# Reading a Nanobody Interface on a BLUF Domain Protein

At the centre of this site is a glutamate on a target helix, an acidic side chain with greasy neighbours. A binder here has to satisfy a negative charge and cover apolar surface at the same time. The target is a BLUF domain-containing protein from unclassified Stenotrophomonas; BLUF domains are known as flavin-binding sensors of blue light. The binder is a nanobody, a single antibody domain that makes contact mainly through three loops, CDR1, CDR2 and CDR3. Every structure and every outcome here is computed, and none has been tested at the bench.

Target sequence: MTVRAVCYISQAVAGLARARVRQIGRGSTDFNRGVNVTGVLLLDVARFLQYFEGPHDGVEAVLERILAAEDHSDVEVLANGSVPRRYFPQWSMRIIPTSASALQHAATTDWSASAADSVQRLAALSPLHRGERGA

Starting nanobody: EVQLVESGGGLVQPGGSLRLSCTASGMTSDIFGMGWYRQAPGNQRELAATILSTGSTIYADSVKGRFTISRDKNTVYLQMNSLKPEDTAVYYCHLALLLSGRRYAGYWGQGTQVTVSS

A model of the two together, with the target as the first chain:
Amino acid sequence: MTVRAVCYISQAVAGLARARVRQIGRGSTDFNRGVNVTGVLLLDVARFLQYFEGPHDGVEAVLERILAAEDHSDVEVLANGSVPRRYFPQWSMRIIPTSASALQHAATTDWSASAADSVQRLAALSPLHRGERGA
Amino acid sequence: EVQLVESGGGLVQPGGSLRLSCTASGMTSDIFGMGWYRQAPGNQRELAATILSTGSTIYADSVKGRFTISRDKNTVYLQMNSLKPEDTAVYYCHLALLLSGRRYAGYWGQGTQVTVSS
């Protein structure tokens, strides 16, 4: 089975409430589980940056859903291709609030060269490891 | 200019059927996907069904087995059978386009009301 991965950046709506972010997380977790997609979503006060991975049809279904979401606009795909394995298999969608500088650093990573290297840079910029297992 | 023309909504009794259609025009780029989302009063807009350019279909669990999405060129259809009061909502057509190799855009129809009431 080939693992496909997508990373995108987008502009979040102004004043996005914490309750709405939790709702997005629950809905995305349920949807992504149903199509065997795993990944992480970084957000700051202005932007989303999301990496997700899985089977081809599942990844495309998640991307269509992302394009239909009202909580952001200006979706730009930074990377779309095959990866040798899943890098975040434990989360259908992990939401990680982060700083503008950390998200900007992740966004300027060369996502086109190698998904493995890009994922390592993403992991180094976020506290993905501590106490965040499961959904 | 991208335009989405929806039809097929209305009032129907529980157990009844409706067929929604949506025709997209004015695109200068490839269709990535088309689908139907619905919004009941006080709720967030949620997926009902989507069909991707590959022909793959995705359904919300609440409609599986009762709704069928299909596409003929630029027109998407939603056949809704065994309708329940819980299906009452405004149904919006959604068109996803690939604008360039890196940019995507979504477009919404005006919405059509479906009311399931005895």

Residues are numbered sequentially along each chain, not by an antibody scheme. The central glutamate is the target's Glu64. In the starting model, the binder's Phe32, Tyr37, Leu52 and His94 all touch it. To one side, the binder's Arg45 forms a salt bridge with the target's Glu70. Further along, CDR3 reaches a target strand containing Glu76 and Val77.

Below, "the parent sequence" means the best design so far. A mutant replaces it only when the prediction places that mutant ahead. Try to guess each answer before reading it.

## The CDR3 tip and the middle of CDR2

Q: In CDR3, arginine 102 to valine is combined with tyrosine 104 to lysine. Arg102 forms a salt bridge with the target's Glu76 and a backbone hydrogen bond with its Val77. Tyr104 packs against the target's Leu63, Leu67 and Val77. How does the double mutant fare?

A: It scores far below the parent sequence, which stays in place. The model gives neither new side chain a reliable position, so no new contacts can be read. A likely reason is that valine cannot pair with Glu76, while lysine brings a charge to an apolar patch. The two changes are not separated.

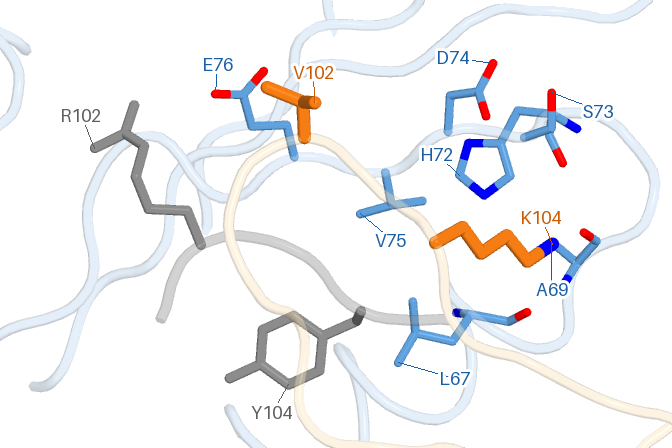
Tyrosine 104 to lysine and arginine 102 to valine, laid onto the earlier design's pose near the target's Leu67, Val75 and Glu76; old side chains are gray, new ones orange and target residues blue. Throughout, dashed lines are the polar contacts of just the one model drawn; the text follows the consensus of the predictions, so the two can differ.

Q: Leu52 in CDR2 lies against the target's Glu60 and Glu64. What does leucine 52 to phenylalanine do?

A: Very little: the mutant comes out level with the parent sequence in the prediction and is not carried forward. Phe52 touches Glu60, Ala61 and Glu64 on the target, and the binder's Tyr37 and Thr50 now pack against Glu64. One apolar side chain has replaced another, which may be why the balance hardly moves.

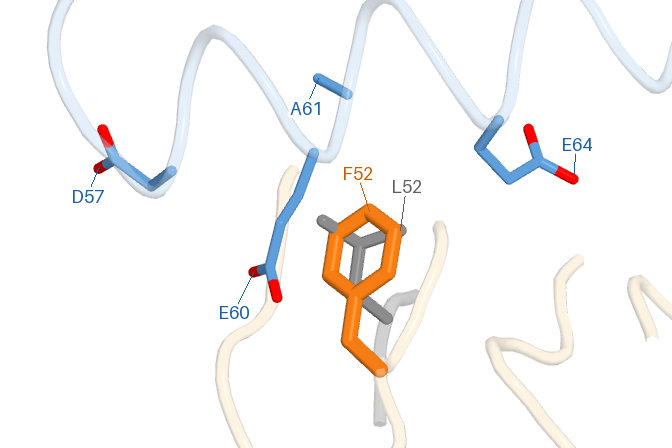
Leucine 52 to phenylalanine, beside the target's Glu60, Ala61 and Glu64.

Q: Tyr104 still packs against the target's Leu63, Leu67 and Val77. What if the change is tyrosine 104 to tryptophan, a larger aromatic?

A: This mutant is predicted to bind more weakly, and the parent sequence is kept. Trp104 packs against the same three target residues, so the listed contacts do not explain the drop. The extra bulk may simply fit less well.

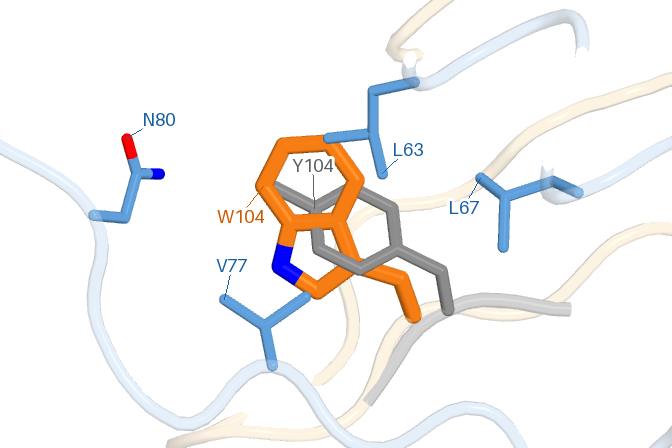
Tyrosine 104 to tryptophan, near the target's Leu63, Leu67, Val77 and Asn80.

Q: Back at Leu52, which packs on the target's Glu60 and Glu64, the change is leucine 52 to asparagine. Does a polar side chain suit this spot?

A: The mutant scores about the same as the parent sequence, which remains unchanged. Asn52 forms a hydrogen bond with the target's Glu60, and the binder's Thr50 packs on Glu64. Meanwhile, the binder's Tyr37 loses its hydrogen bond to Glu64. Polar contacts gained and lost may roughly cancel.

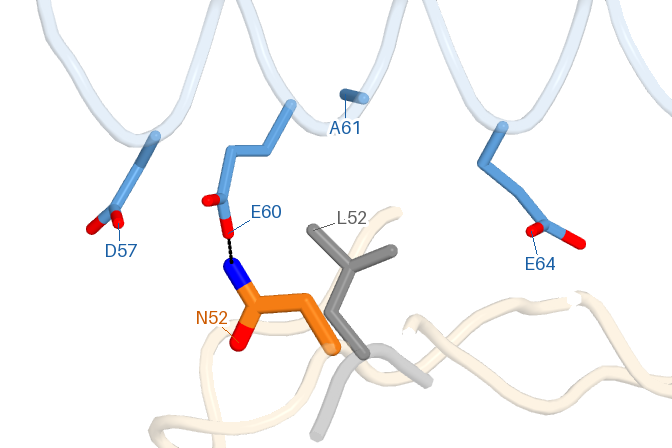
Leucine 52 to asparagine, beside the target's Glu60, Ala61 and Glu64.

Q: Next, leucine 52 to histidine is paired with arginine 102 to proline. Leu52 packs on the target's Glu60 and Glu64; Arg102 has its salt bridge with Glu76 and backbone bond with Val77. What happens?

A: The pair is expected to reduce affinity by a large margin, so neither change is kept. Neither new residue is placed with confidence. Proline has no charge to offer Glu76, which may matter, but the result cannot be assigned to one position.

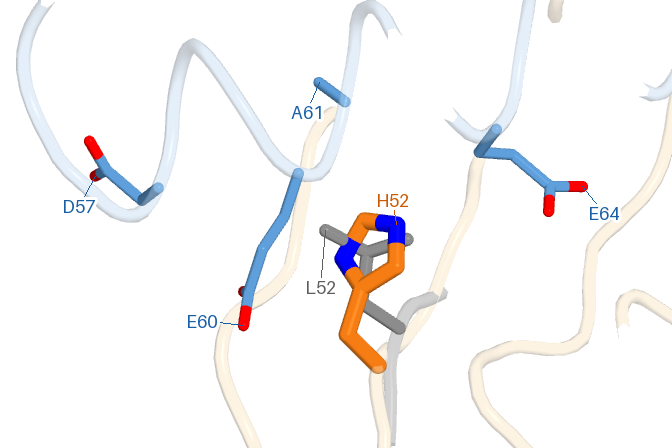
Leucine 52 to histidine, beside the target's Glu60, Ala61 and Glu64.

## The far side of CDR2 and the CDR3 tip

Q: Isoleucine 58 to tyrosine, in CDR2, comes with glycine 101 to arginine, in CDR3. Ile58 packs on the target's Phe31 and Ala61, while Gly101 has no steady contact. Which way does this mutant go?

A: It comes out ahead in the prediction, and both changes enter the parent sequence. Tyr58 packs on the target's Val35 and Ala61, and its side chain hydrogen-bonds to the backbone of Asp57. Arg101 only grazes Val77 and Asn80, while the binder's Arg102 gains a hydrogen bond to the backbone of Leu78. Tyrosine's mix of ring and hydroxyl may suit a patch that is part greasy, part polar, though Arg101 could also contribute.

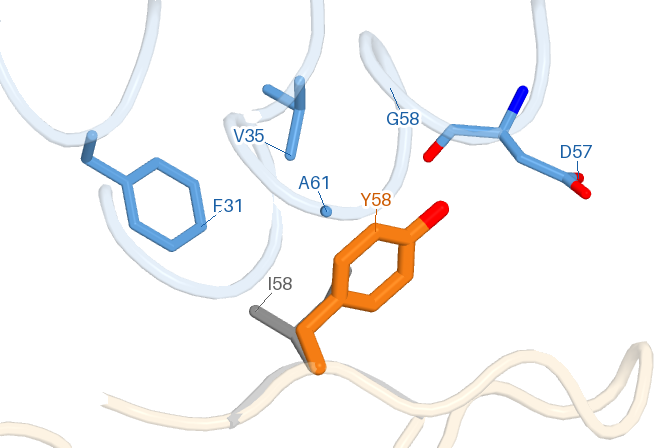
Isoleucine 58 to tyrosine, near the target's Val35, Asp57 and Ala61.

Q: In the new parent sequence, Leu52 packs on the target's Glu60, Ala61 and Glu64, and Ser56 hydrogen-bonds to Asp57. What follows from leucine 52 to tyrosine with serine 56 to glycine?

A: The double mutant scores below the parent sequence and is set aside. Tyr52 covers the same three target residues, but Gly56 has no steady contact. Elsewhere, the binder's Tyr58 gives up Ala61 and the Asp57 backbone for Phe31. New polar contacts from Thr54 to Glu60 and from Arg102 to Glu76 do not make up the difference. Glycine's missing side chain may be part of the cause, but the pair is not separated.

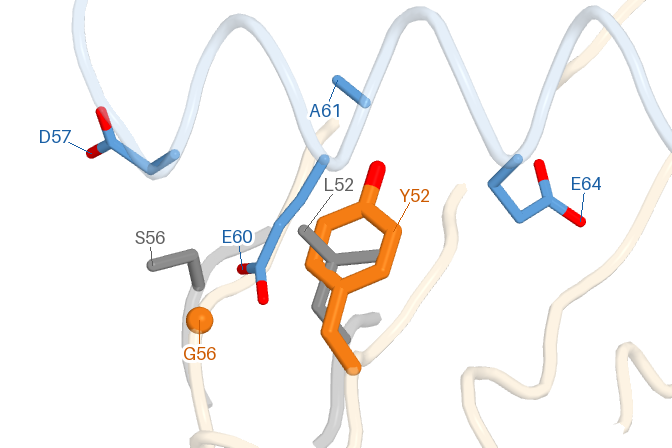
Leucine 52 to tyrosine and serine 56 to glycine, near the target's Asp57, Glu60 and Glu64.

Q: Arg102 now shares a backbone hydrogen bond with the target's Val77, and its side chain bonds to the backbone of Leu78. How does arginine 102 to phenylalanine, on its own, compare?

A: The mutant is predicted to bind more tightly, and Phe102 joins the parent sequence. It packs on the target's Val77, Ala79 and Asn80. An aromatic side chain probably suits the apolar part of this strand better than a charged one.

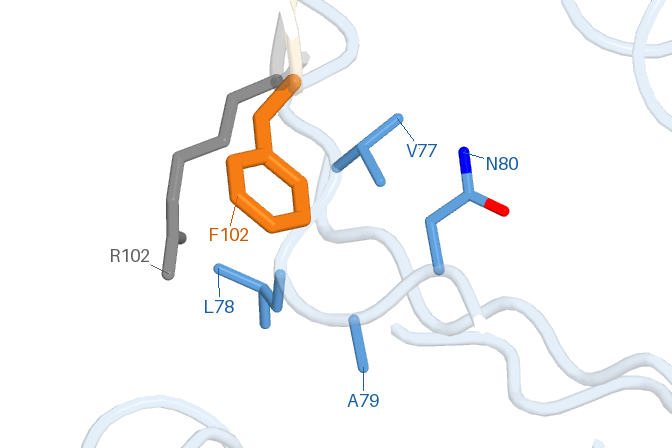
Arginine 102 to phenylalanine, near the target's Val77, Leu78, Ala79 and Asn80.

## The Glu64 helix face

Q: His94, in CDR3, hydrogen-bonds to the target's Glu64 and packs on Leu67 and Ala68. With an acid so close, what does histidine 94 to lysine do?

A: It is expected to reduce affinity sharply, and His94 stays. Lys94 does form a salt bridge with Glu64 and still packs on Ala68, but contact with Leu67 is gone. The binder's Phe102 also stops packing on Asn80. The new charge pair seems not to repay the loss of a flat ring against apolar neighbours.

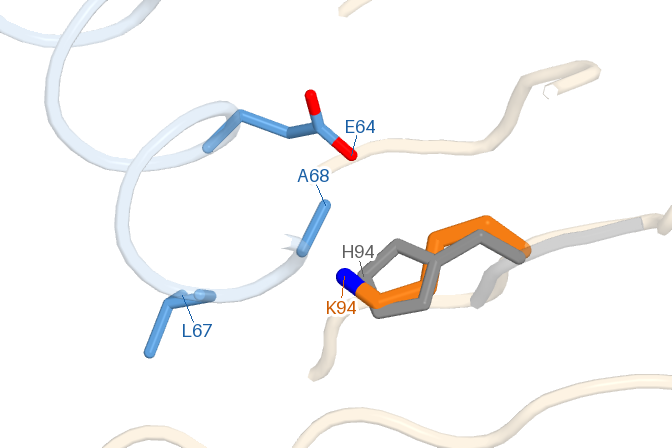
Histidine 94 to lysine, near the target's Glu64, Leu67 and Ala68.

Q: Phenylalanine 32 to histidine, in CDR1, is joined by tyrosine 58 to leucine. Phe32 packs on the target's Glu60, Leu63 and Glu64; Tyr58 packs on Val35 and Ala61 and bonds to the Asp57 backbone. Is the trade a good one?

A: In the prediction this mutant comes out behind, and the parent sequence stands. His32 keeps its packing and adds hydrogen bonds to Glu60, including one to its backbone. Leu58 packs on the target's Phe31 and Ala61 but cannot replace tyrosine's polar contact, a plausible cost. Phe102 also loses Asn80, and the two changes remain entangled.

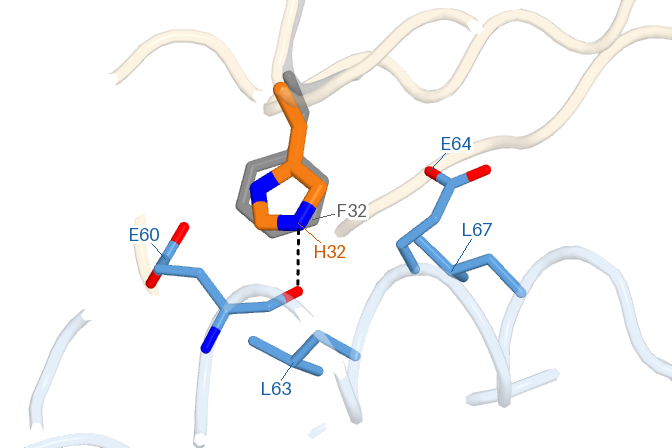
Phenylalanine 32 to histidine, near the target's Glu60, Leu63, Glu64 and Leu67.

Q: Two CDR3 changes come together: alanine 96 to tyrosine and tyrosine 104 to valine. Ala96 makes only slight contact with the target's Glu64 and Leu67. Tyr104 packs on Leu63, Leu67 and Val77 and hydrogen-bonds to Asn80. What is the result?

A: The mutant falls far below the parent sequence and is not adopted. Tyr96 gains a hydrogen bond to the target's Glu60 and packs on Glu60, Glu64 and Leu67. Val104 keeps only Leu67 and Val77, while the binder's Phe32 loses its packing on Glu60, Leu63 and Glu64. The bulky Tyr96 may be displacing Phe32, though the shorter Val104 could be just as costly.

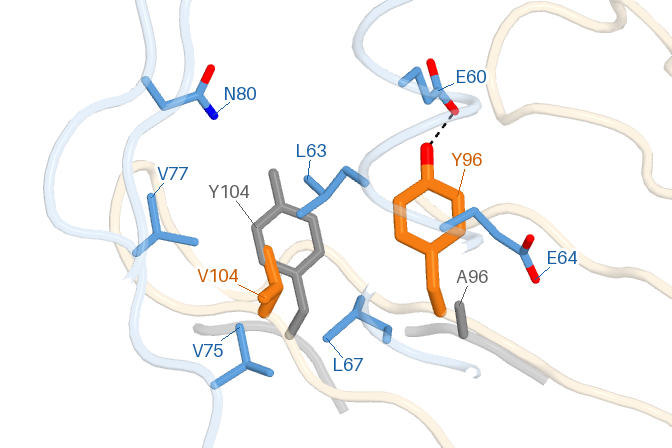
Tyrosine 104 to valine and alanine 96 to tyrosine, near the target's Glu60, Glu64, Leu67 and Val77.

Q: Leu52 packs on the target's Glu60, Ala61 and Glu64. What happens with leucine 52 to glutamate?

A: Predicted affinity drops heavily, and Leu52 is retained. Glu52 still packs on Glu60 and Ala61 but no longer on Glu64, and the binder's Tyr37 loses its hydrogen bond to Glu64. Like charges repel, so a third acid beside two others is a likely problem.

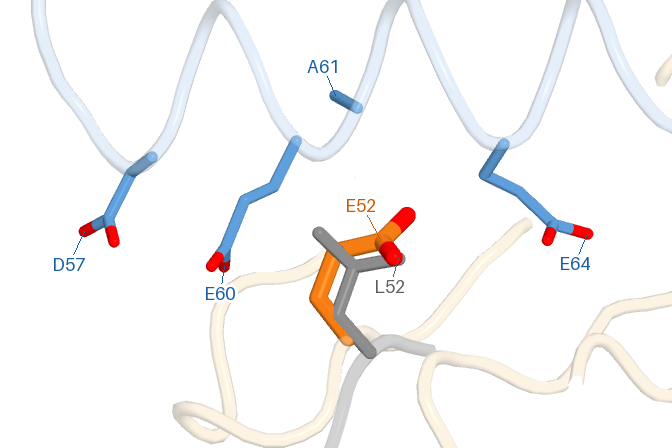
Leucine 52 to glutamate, beside the target's Glu60, Ala61 and Glu64.

## Both flanks of the interface

Q: Tyrosine 58 to isoleucine is combined with phenylalanine 102 to glycine. Tyr58 packs on the target's Val35 and Ala61 and bonds to the Asp57 backbone; Phe102 packs on Val77, Ala79 and Asn80. How does the mutant rank?

A: Far behind the parent sequence in the prediction, which therefore does not change. Ile58 packs on the target's Phe31 and Ala61, while Gly102 keeps only a backbone hydrogen bond with Val77. Both flanks lose aromatic surface, a reasonable explanation that leaves each share unknown.

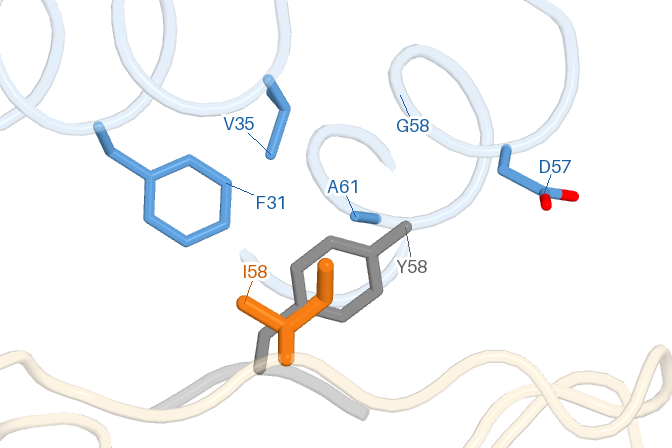
Tyrosine 58 to isoleucine, near the target's Phe31, Val35, Asp57 and Ala61.

Q: Now phenylalanine 102 to tryptophan meets tyrosine 104 to tryptophan. Phe102 packs on the target's Val77, Ala79 and Asn80; Tyr104 packs on Leu63, Leu67 and Val77 and hydrogen-bonds to Asn80. Do two larger rings help?

A: The double mutant is predicted to bind much more weakly and is not kept. Trp102 is left with a backbone hydrogen bond to Val77. Trp104 packs on all four of its target neighbours but loses the hydrogen bond to Asn80. Two bulky rings may be hard to fit side by side; Trp104 alone also scored lower in the starting design, while Trp102 has no test of its own.

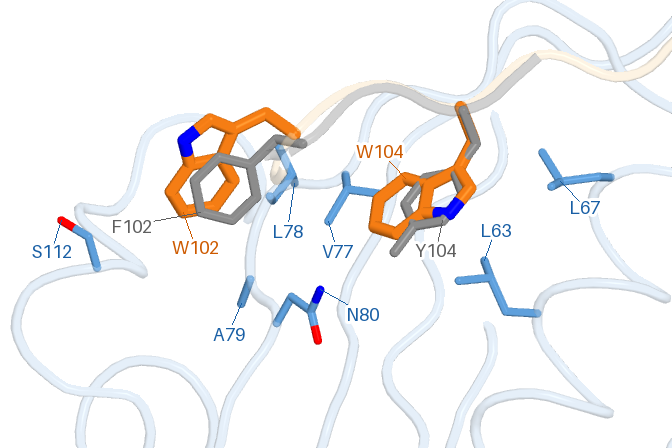
Tyrosine 104 to tryptophan and phenylalanine 102 to tryptophan, near the target's Leu63, Leu67, Val77 and Asn80.

Q: Serine 56 to lysine is paired with histidine 94 to tyrosine. Ser56 now makes only marginal contact with the target's Asp57, and His94 bonds to Glu64 and packs on Leu67 and Ala68. What changes?

A: Almost nothing in the ranking: the mutant is level with the parent sequence, which is kept. Lys56 still makes only marginal contact with Asp57. Tyr94 packs on the target's Glu64, Leu67 and Ala68, and its side chain bonds to the backbone of Leu67. A polar aromatic ring may be an adequate stand-in for histidine.

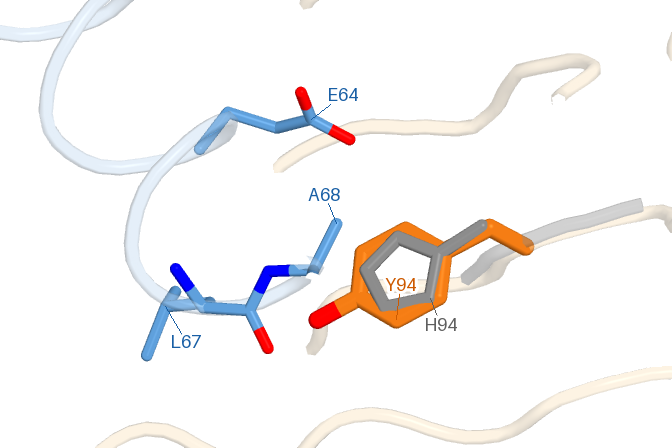
Histidine 94 to tyrosine, near the target's Glu64, Leu67 and Ala68.

Q: Phe32 packs on the target's Glu60, Leu63 and Glu64. What does phenylalanine 32 to alanine, alone, reveal?

A: The mutant scores below the parent sequence, so Phe32 remains. Ala32 has only a faint contact with Glu60. The binder's Leu52 and Thr54 pick up contacts with Asp57, but Leu52 leaves Glu64 and Phe102 leaves Asn80. Alanine is probably too small to cover what the ring covered.

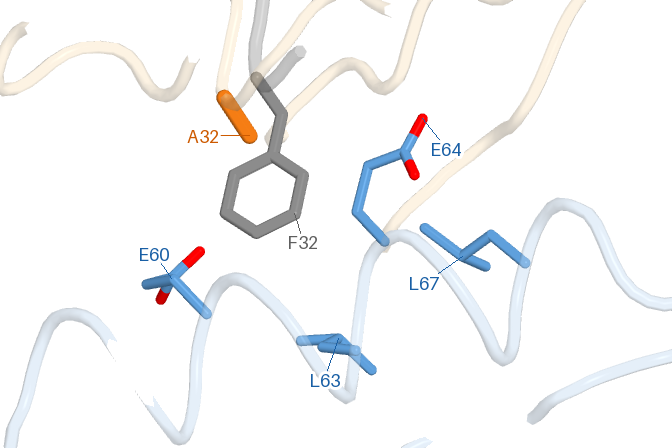
Phenylalanine 32 to alanine, near the target's Glu60, Leu63, Glu64 and Leu67.

Q: Arginine 101 to glycine and phenylalanine 102 to arginine restore the starting residues at both positions. Arg101 just reaches the target's Asn80; Phe102 packs on Val77, Ala79 and Asn80. Where does that leave the design?

A: It is expected to reduce affinity, and the parent sequence holds. Gly101 has no steady contact, and Arg102 keeps a backbone hydrogen bond with Val77. Losing the aromatic packing at 102 is a likely factor, in line with the earlier single change there; the role of 101 stays unclear.

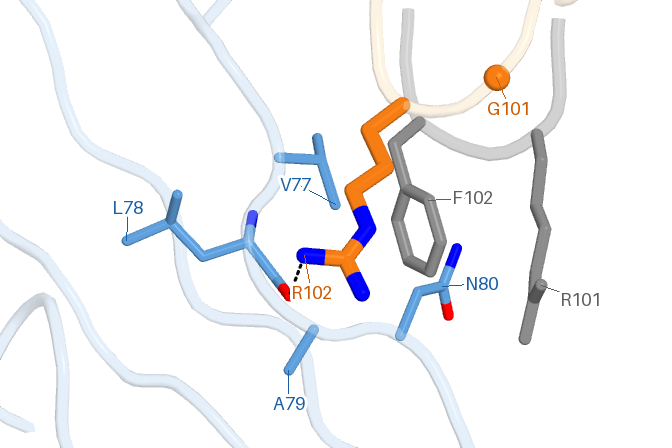
Phenylalanine 102 to arginine and arginine 101 to glycine, near the target's Val77, Leu78, Ala79 and Asn80.

Q: Leucine 52 to phenylalanine returns, this time with serine 100 to proline in CDR3. Leu52 packs on the target's Glu60, Ala61 and Glu64, while Ser100 has no steady contact. What does the pair do?

A: It comes out ahead in the prediction, and both changes are carried forward. Phe52 touches the same three target residues, and Pro100 touches nothing steadily. The binder's Tyr37 and Thr50 now pack on Glu64, and Leu47 packs on Phe31. Against that, Phe102 no longer packs on Ala79 or Asn80, and Tyr104 loses its bond to Asn80. Proline may stiffen the loop, but the contacts cannot show which change matters.

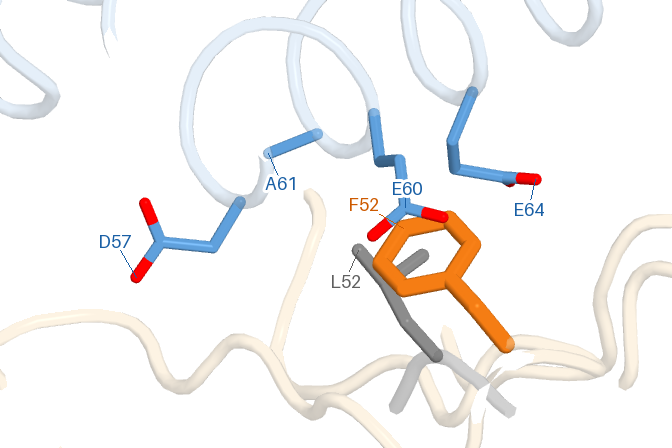
Leucine 52 to phenylalanine, beside the target's Asp57, Glu60, Ala61 and Glu64.

This last mutant is the best design overall and is predicted to be far better than the start. It carries Phe52, Tyr58, Pro100, Arg101 and Phe102.

Final nanobody: EVQLVESGGGLVQPGGSLRLSCTASGMTSDIFGMGWYRQAPGNQRELAATIFSTGSTYYADSVKGRFTISRDKNTVYLQMNSLKPEDTAVYYCHLALLLPRFRYAGYWGQGTQVTVSS

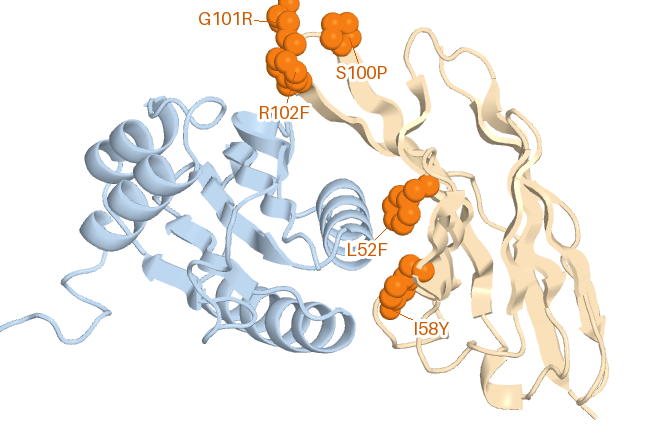
The whole final complex, with the target in pale blue, the binder in pale orange, and the side chains that differ from the start as orange spheres.

## What this target wants from a binder

The predictions favor a binder that covers the Glu64 helix with rings and apolar side chains while keeping a few polar contacts to its acids. At position 32, phenylalanine is favored over alanine. At 94, a ring able to make polar contacts looks suitable: histidine serves well, tyrosine holds level alongside another change, and lysine does badly despite its salt bridge.

Position 52 tolerates phenylalanine or asparagine in place of leucine, but glutamate next to the target's Glu60 and Glu64 is best avoided. At 58, tyrosine is the favored choice, with some doubt, because every change there came with a partner.

Facing the strand, tyrosine at 104 is favored over tryptophan, and lysine and valine appear only in losing pairs. Phenylalanine at 102 beats arginine when tested alone, although in the final model it holds Val77 through its backbone and its side-chain packing has faded. The value of Arg101 and Pro100 is unresolved. The binder's Tyr37 and Arg45, which meet Glu64 and Glu70, were never varied; their contacts make them sensible to keep.

The broader lesson is that a new contact is not automatically a gain. In these predictions, an added salt bridge or hydrogen bond often fails to offset lost packing.